User: Which surface of the target, guanine deaminase from Hyphomicrobiales, does this 63-residue minibinder cover?

Target: MASTPEDEAFMRLAIAEAAQGDWPFGAVIVGDKKVLEVGRNLARTTNDPTAHAEMVAIRRFVATRDAGELKGTTLYTSGESCPMCMGAILWCGISRVVFGASIDQLATKIEQIMLTDRTVAEAALFAKIAITGGVLAAEAMALFSK

Starting binder: MKLEELKPNSPEFVKAFKKLAEEDFDKAVRFVIKHLGTAEDQIKKAEVLAEVAEKKFERKAKQ

Predicted structure:
């Protein structure tokens, strides 16, 4: 699965957000090649176990922008989204998800719900979403070697 | 001098933006999100942010 230099640049930013998170997970929402919002895991900081990077980015986005603007965007996430976040991505109408480390890779370091983004997306009969994985996966996984 | 007053991607801007990112990463990210610019300008700023964060992480990992 080939990445573009653009995908790698935005994934590096997601990984940069991840490095600042309560857990090392970061996300970036991009539209028309522009960074529209970012998020990182804030579960401990906000006392909210659902405050995953993707959820934080989505909530920040809709706090100041119309939710319809999520259609056509790409969400970059340093780790393959869990079923909660992938469900949210699908409901939001986000058009493309790009992930770094897969759930198989993440599971070597941290507990995972073993449902892939593709499996969750295929169960959403209403949605069409493009999924690209493995972008800078080694760089994303390096955040767990501390 | 304020970042908004510098020419995007000029040497002066890049230096000032990198310094902001080193001092307050979240504020630098907010600047990128809020300021209009070409898609190329946005990608370049994202690359600078990633570089700064990587260096900070590497320093912490080596302690």
């Amino acid at each position: 699965m080939a990445s573009t230099p653009e995908d790698e640049a935005f994934m590096r930013l997601a990984i940069a957000e991840a490095a600042q998170g309560d857990w090392p997970f970061g996300a970036v929402i991009v539209g028309d090649k522009k960074v529209l919002e970012v998020g990182r895991n804030l579960a401990r900081t906000t006392n909210d176990p659902t405050a995953h990077a993707e959820m934080v980015a989505i909530r920040r986005f809709v706090a100041t922008r119309d939710a319809g603007e999520l259609k056509g965007t790409t969400l970059y996430t340093s780790g393959e989204s869990c079923p909660m976040c992938m469900g949210a991505i699908l409901w939001c109408g986000i058009s493309r998800v790009v992930f770094g480390a897969s759930i198989d890779q993440l599971a070597t370091k941290i507990e995972q719900i073993m449902l892939t983004d593709r499996t969750v997306a295929e169960a959403a009969l209403f949605a069409k979403i493009a999924i690209t994985g493995g972008v800078l996966a080694a760089e994303a996984m390096a955040l767990f070697s501390k | 001098m304020k970042l908004e007053e510098l020419k995007p991607n000029s040497p002066e801007f890049v230096k000032a933006f990198k310094k902001l990112a080193e001092e307050d990463f979240d504020k630098a990210v907010r600047f990128v999100i809020k300021h209009l610019g070409t898609a190329e300008d946005q990608i370049k700023k994202a690359e600078v942010l990633a570089e700064v964060a990587e260096k900070k992480f590497e320093r912490k990992a080596k302690q």

Model: The site centres on a helix near the target's N-terminus and the strand beside it, though the starting binder has no reliably predicted placement. Every structure and binding effect here is computed, not measured.

User: Each round mutates the best binder so far, the baseline. What does A53S do, in helix 3?

Model: With the start unplaced, A53 has no contacts to assign. The modelled interface improves, and S53 joins the baseline. The serine rests on the target's A16 and hydrogen-bonds to its backbone and to Q20, so a small hydroxyl probably helps fix the binder's position.

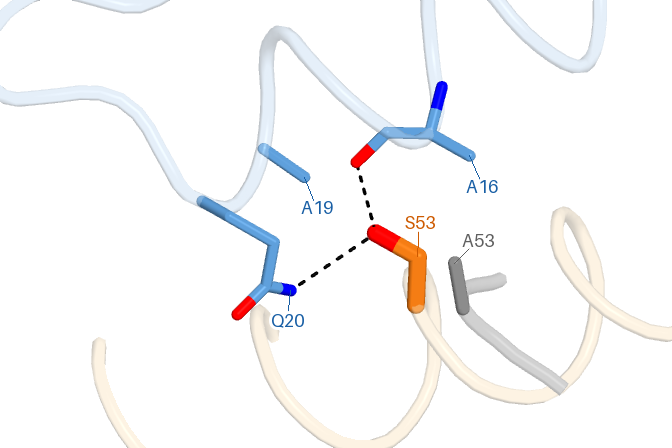
A53S beside the target's A16, A19 and Q20, with the old side chain gray, the new one orange and target residues blue. Only one of the repeated predictions is pictured each time, with dashes for its possible hydrogen bonds; the description keeps to bonds found in a majority of the models.

User: And I43E, where helix 3 lies against the target's E6, A9 and F10?

Model: It is predicted to diminish binding sharply, and the binder loses its defined placement. Glutamate likely suits neither the nonpolar A9 and F10 nor the acidic E6.

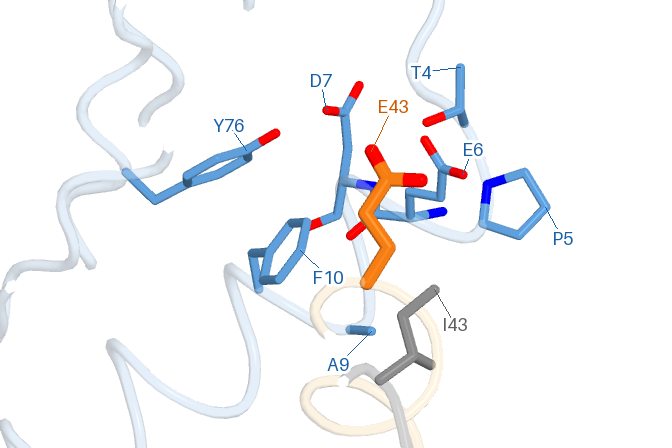
I43E, overlaid on the earlier design's pose, near the target's E6, A9 and F10.

User: V32 in helix 2 touches the target's V35. How does V32E fare?

Model: It underperforms in silico, with no dependable docking position. The likely cost is putting a charge where two nonpolar side chains meet.

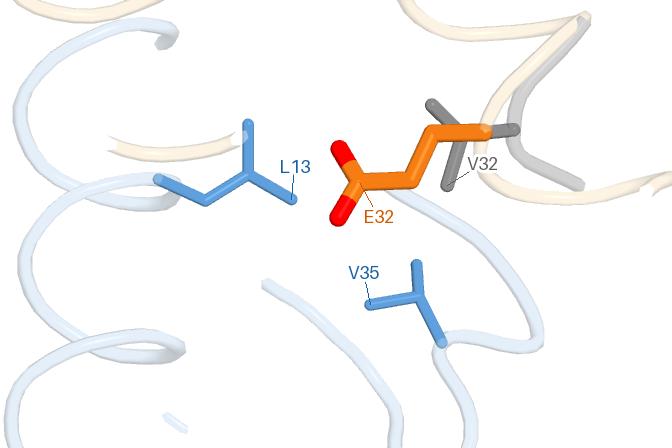
V32E with the target's L13 and V35.

User: What about K56P, at a helix 3 lysine that just grazes the target's Q20?

Model: The mutation is predicted to be deleterious, and the placement becomes uncertain. Proline lacks the backbone NH that helical hydrogen bonding needs, so it may distort helix 3.

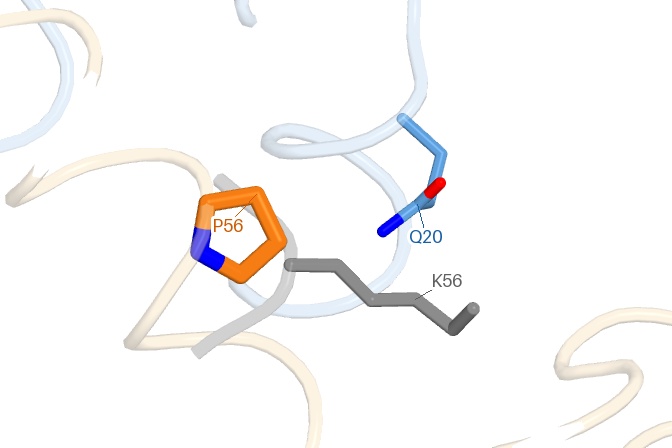
K56P with the target's Q20.

User: A50, also in helix 3, sits against the target's R12. What happens with A50T?

Model: The modelled interface deteriorates, leaving no trustworthy arrangement of the two proteins. Space may be tight here, and threonine also favors helices less than alanine does.

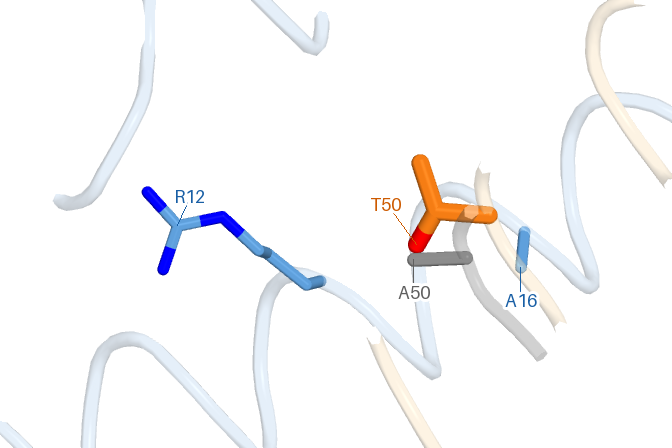
A50T with the target's R12 and A16.

User: R30 in helix 2 forms a salt bridge with the target's E37 and lies near its like-charged R60. What does R30V do?

Model: It is predicted to be strongly deleterious, and the binder no longer settles in one place. The salt bridge apparently matters more than any repulsion from R60.

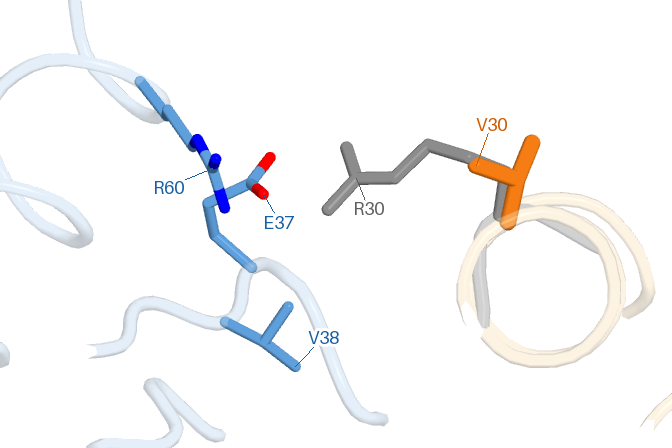
R30V with the target's E37, V38 and R60.

User: How about A46I, where helix 3 meets the target's L13?

Model: That is predicted to boost binding greatly, and I46 enters the baseline. Isoleucine reaches the target's F10 as well as L13, probably filling a hydrophobic patch that alanine leaves partly open. The binder's Q42 gains a hydrogen bond to the target's K33 backbone, and S53 adds a backbone bond to Q20, while A39 and I43 give up contacts with the target's K33 and E6, respectively.

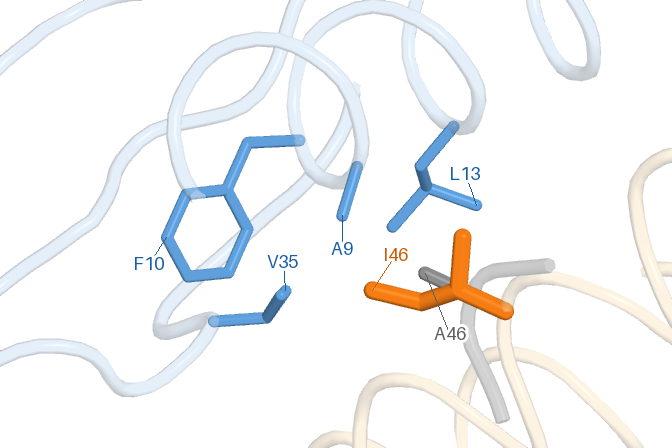
A46I with the target's A9, F10, L13 and V35.

User: F57 in helix 3 covers the target's A19 and L143. What comes of F57V?

Model: The modelled interface deteriorates badly. Valine touches only L143, and although new contacts appear elsewhere, the binder loses the hydrogen bond from Q42 to the target's K33 and two from S53. The ring's span probably holds helix 3 in position.

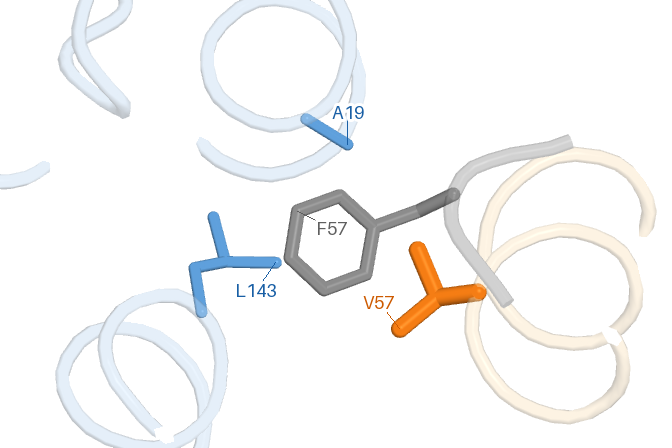
F57V with the target's A19 and L143.

User: And G37E, at a binder loop glycine whose backbone hydrogen-bonds to the target's K34?

Model: It is predicted to diminish binding. The glutamate only brushes K34, forming no salt bridge, and the backbone bond disappears. The loop may need a shape that glycine adopts more easily.

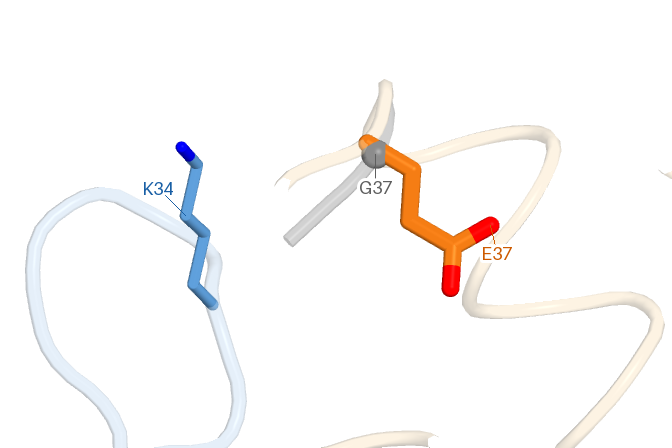
G37E with the target's K34.

User: K18 in helix 1 has no lasting contact with the target. What does K18R do?

Model: It is predicted to be neutral, so K18 stays. Arginine makes no consistent contact either, and small shifts elsewhere seem to cancel, as suits a conservative swap away from the interface.

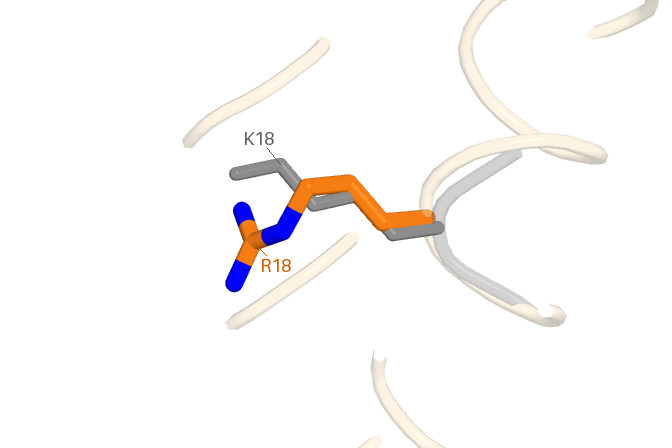
K18R, with no target residue close enough to draw.

User: Back at F57, which bridges the target's A19 and L143, how does F57M compare?

Model: Methionine underperforms in silico, though less severely than valine. It keeps A19 but misses L143, and the same Q42 and S53 hydrogen bonds vanish. Neither replacement touches both target residues, which suggests that hydrophobicity alone falls short without the ring's breadth.

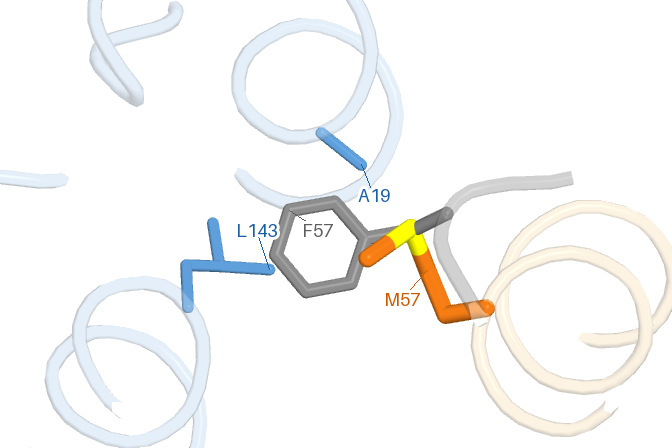
F57M with the target's A19 and L143.

User: The binder's L36, in the loop after helix 2, makes only glancing contact with the target's K34. What about L36V?

Model: The mutation is predicted to be beneficial, and the baseline now carries A53S+A46I+L36V. Valine packs properly against K34, perhaps because its compact shape fits better along the lysine's nonpolar stem.

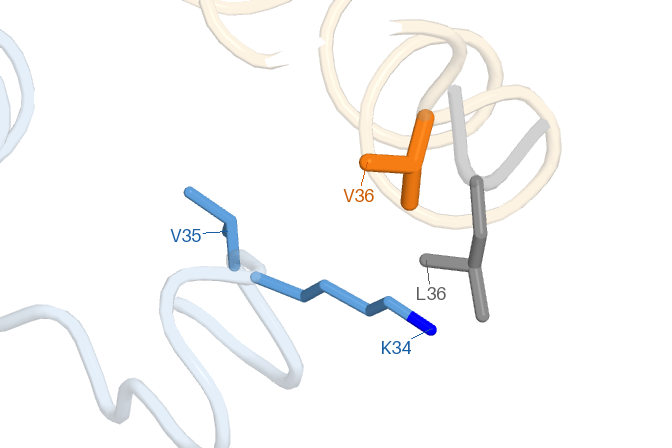
L36V with the target's K34 and V35.

User: What does A50N do to the alanine resting on the target's R12?

Model: The modelled interface deteriorates. Asparagine keeps R12 and hydrogen-bonds to the backbone of the target's A9 and L13, but the binder's Q42 loses its bond to the target's K33, and S53 loses bonds to A16 and Q20. Together with threonine, this suggests that larger residues here push helix 3 out of place.

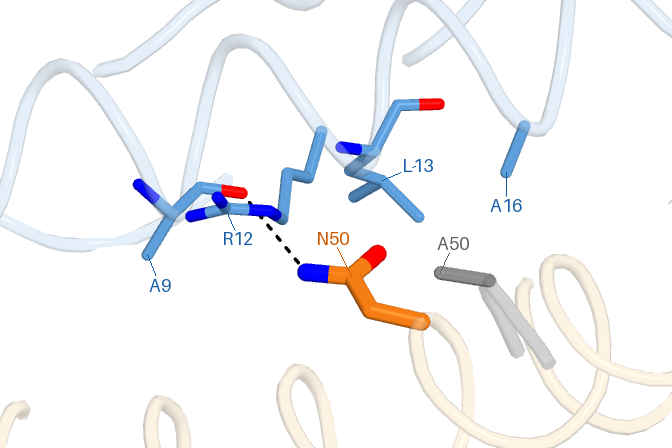
A50N with the target's A9, R12, L13 and A16.

User: F25 in helix 2 lies against the target's A16 and Q20. And F25G?

Model: It is predicted to be deleterious. Glycine makes no lasting contact, S53 loses hydrogen bonds to those same target residues, and the binder's L49 slips off the target's L13. The ring likely supports its neighbours, and glycine may also loosen the helix.

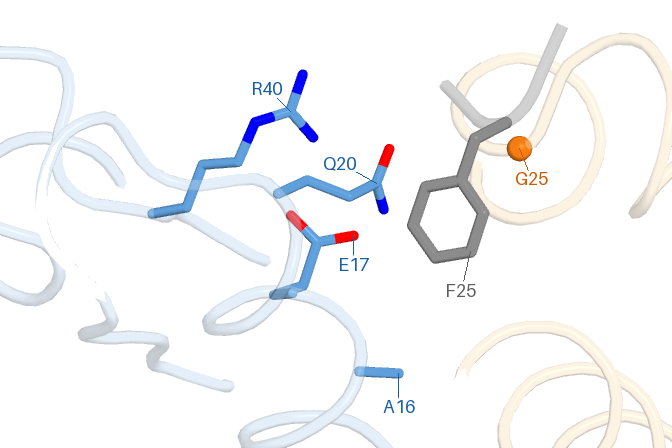
F25G with the target's A16, E17, Q20 and R40.

User: K56 now leans on the target's Q20. How does K56A fare?

Model: It performs about the same in silico, and K56 remains. Alanine drops the Q20 contact at no evident cost, so proline's earlier penalty probably comes from its backbone rather than from the missing lysine.

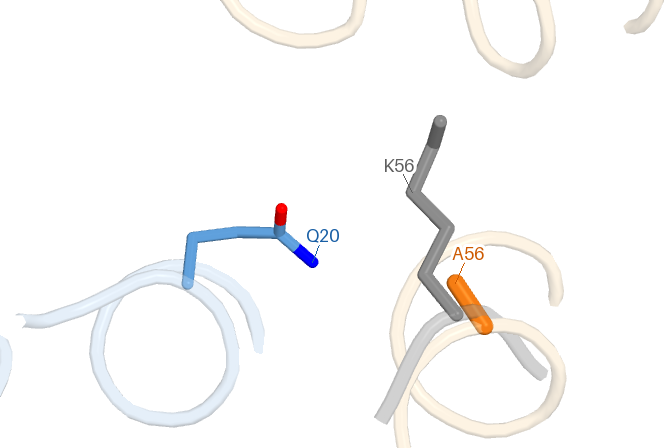
K56A with the target's Q20.

User: What about V29T, where helix 2 packs against the target's V38?

Model: The modelled interface is essentially as good as before, and the baseline keeps V29. Threonine only skims the target's E17 and V38, and the binder's I33 loses the target's V35. A similar shape may be enough here.

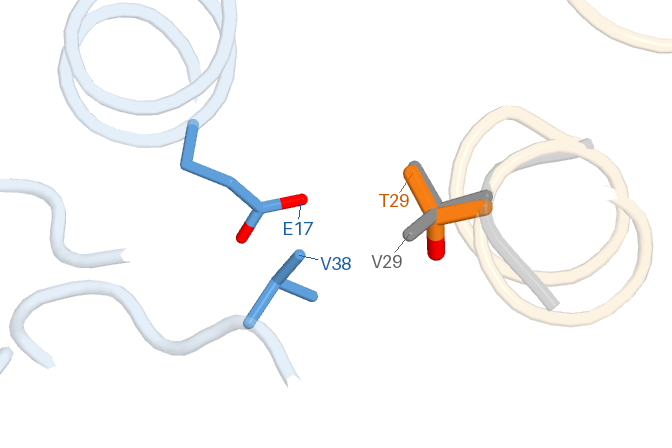
V29T with the target's E17 and V38.

User: D26 in helix 2 makes a salt bridge with the target's R40, close to its acidic E17. What does D26T do?

Model: It is predicted to diminish binding. Threonine hydrogen-bonds to R40 but cannot pair with its charge, and the binder's I33, S53 and F57 each lose a contact. The salt bridge seems worth the nearby like charge.

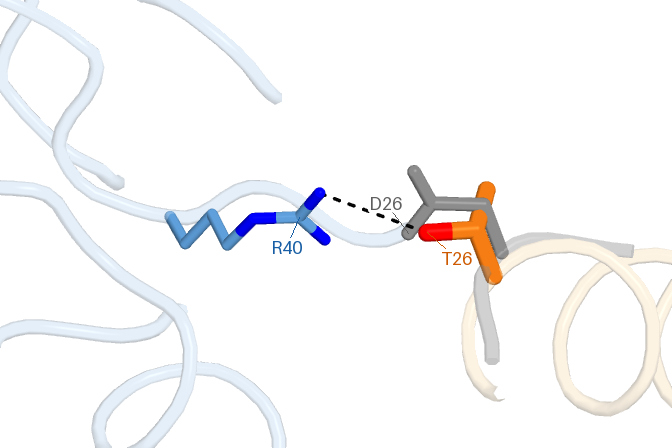
D26T with the target's R40.

User: L49 in helix 3 rests on the target's L13. What happens with L49A?

Model: It underperforms heavily in silico. Alanine no longer reaches L13, and despite some new packing elsewhere, the binder's V36, Q42 and S53 each lose a contact. Shortening the leucine probably leaves a gap in the hydrophobic centre of the interface.

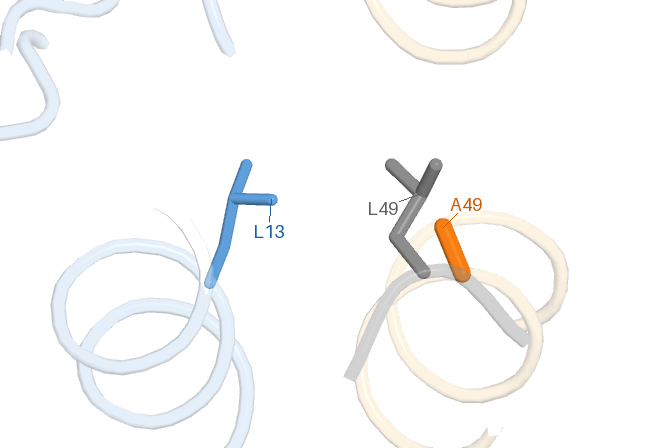
L49A with the target's L13.

User: The binder's I33, in helix 2, lies along the target's V35, L36 and E37. And I33Y?

Model: The modelled interface deteriorates. Tyrosine keeps all three contacts and adds a hydrogen bond to the target's E37, but the binder's R30 loses its salt bridge to that glutamate. The bulky ring likely displaces a more valuable partner.

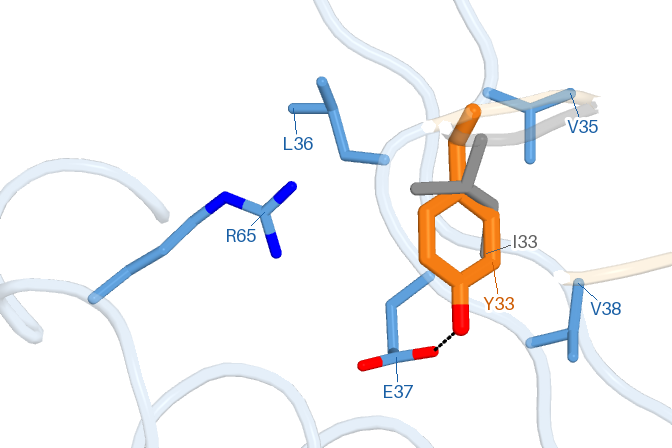
I33Y with the target's V35, L36, E37, V38 and R65.

User: Which design comes out best overall?

Model: A53S+A46I+L36V, which far outperforms the start in silico and has a confidently modelled interface.

Final binder: MKLEELKPNSPEFVKAFKKLAEEDFDKAVRFVIKHVGTAEDQIKKIEVLAEVSEKKFERKAKQ

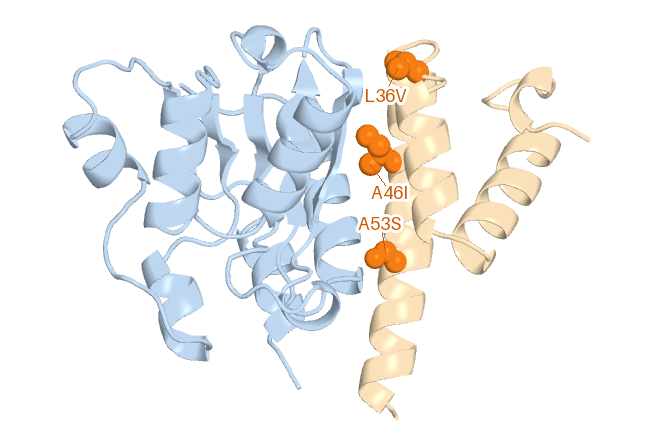
The final complex, with the target pale blue, the binder pale orange and the side chains that differ from the start as orange spheres.

User: So what does this target want from a binder?

Model: Along the target's helix, the predictions favor substantial hydrophobic side chains: the binder's I46 and L49 over the target's L13, with I46 also reaching F10, F25 on A16 and Q20, and F57 spanning A19 and L143. Between them, they favor a small alanine at binder position 50 and a hydrogen-bonding serine at 53.

On the strand side, they favor the binder's I33 and compact V36 for packing, glycine at 37, and two salt bridges, from D26 to the target's R40 and from R30 to its E37. The binder's Q42 hydrogen-bonds to the target's backbone, though it is never varied. Binder positions 18, 29 and 56 tolerate arginine, threonine and alanine, respectively.

The predictions argue against glutamate at binder positions 32, 37 and 43, proline at 56, trimming the large hydrophobic residues, and extra bulk at 33 or 50, where a new hydrogen bond can cost established ones.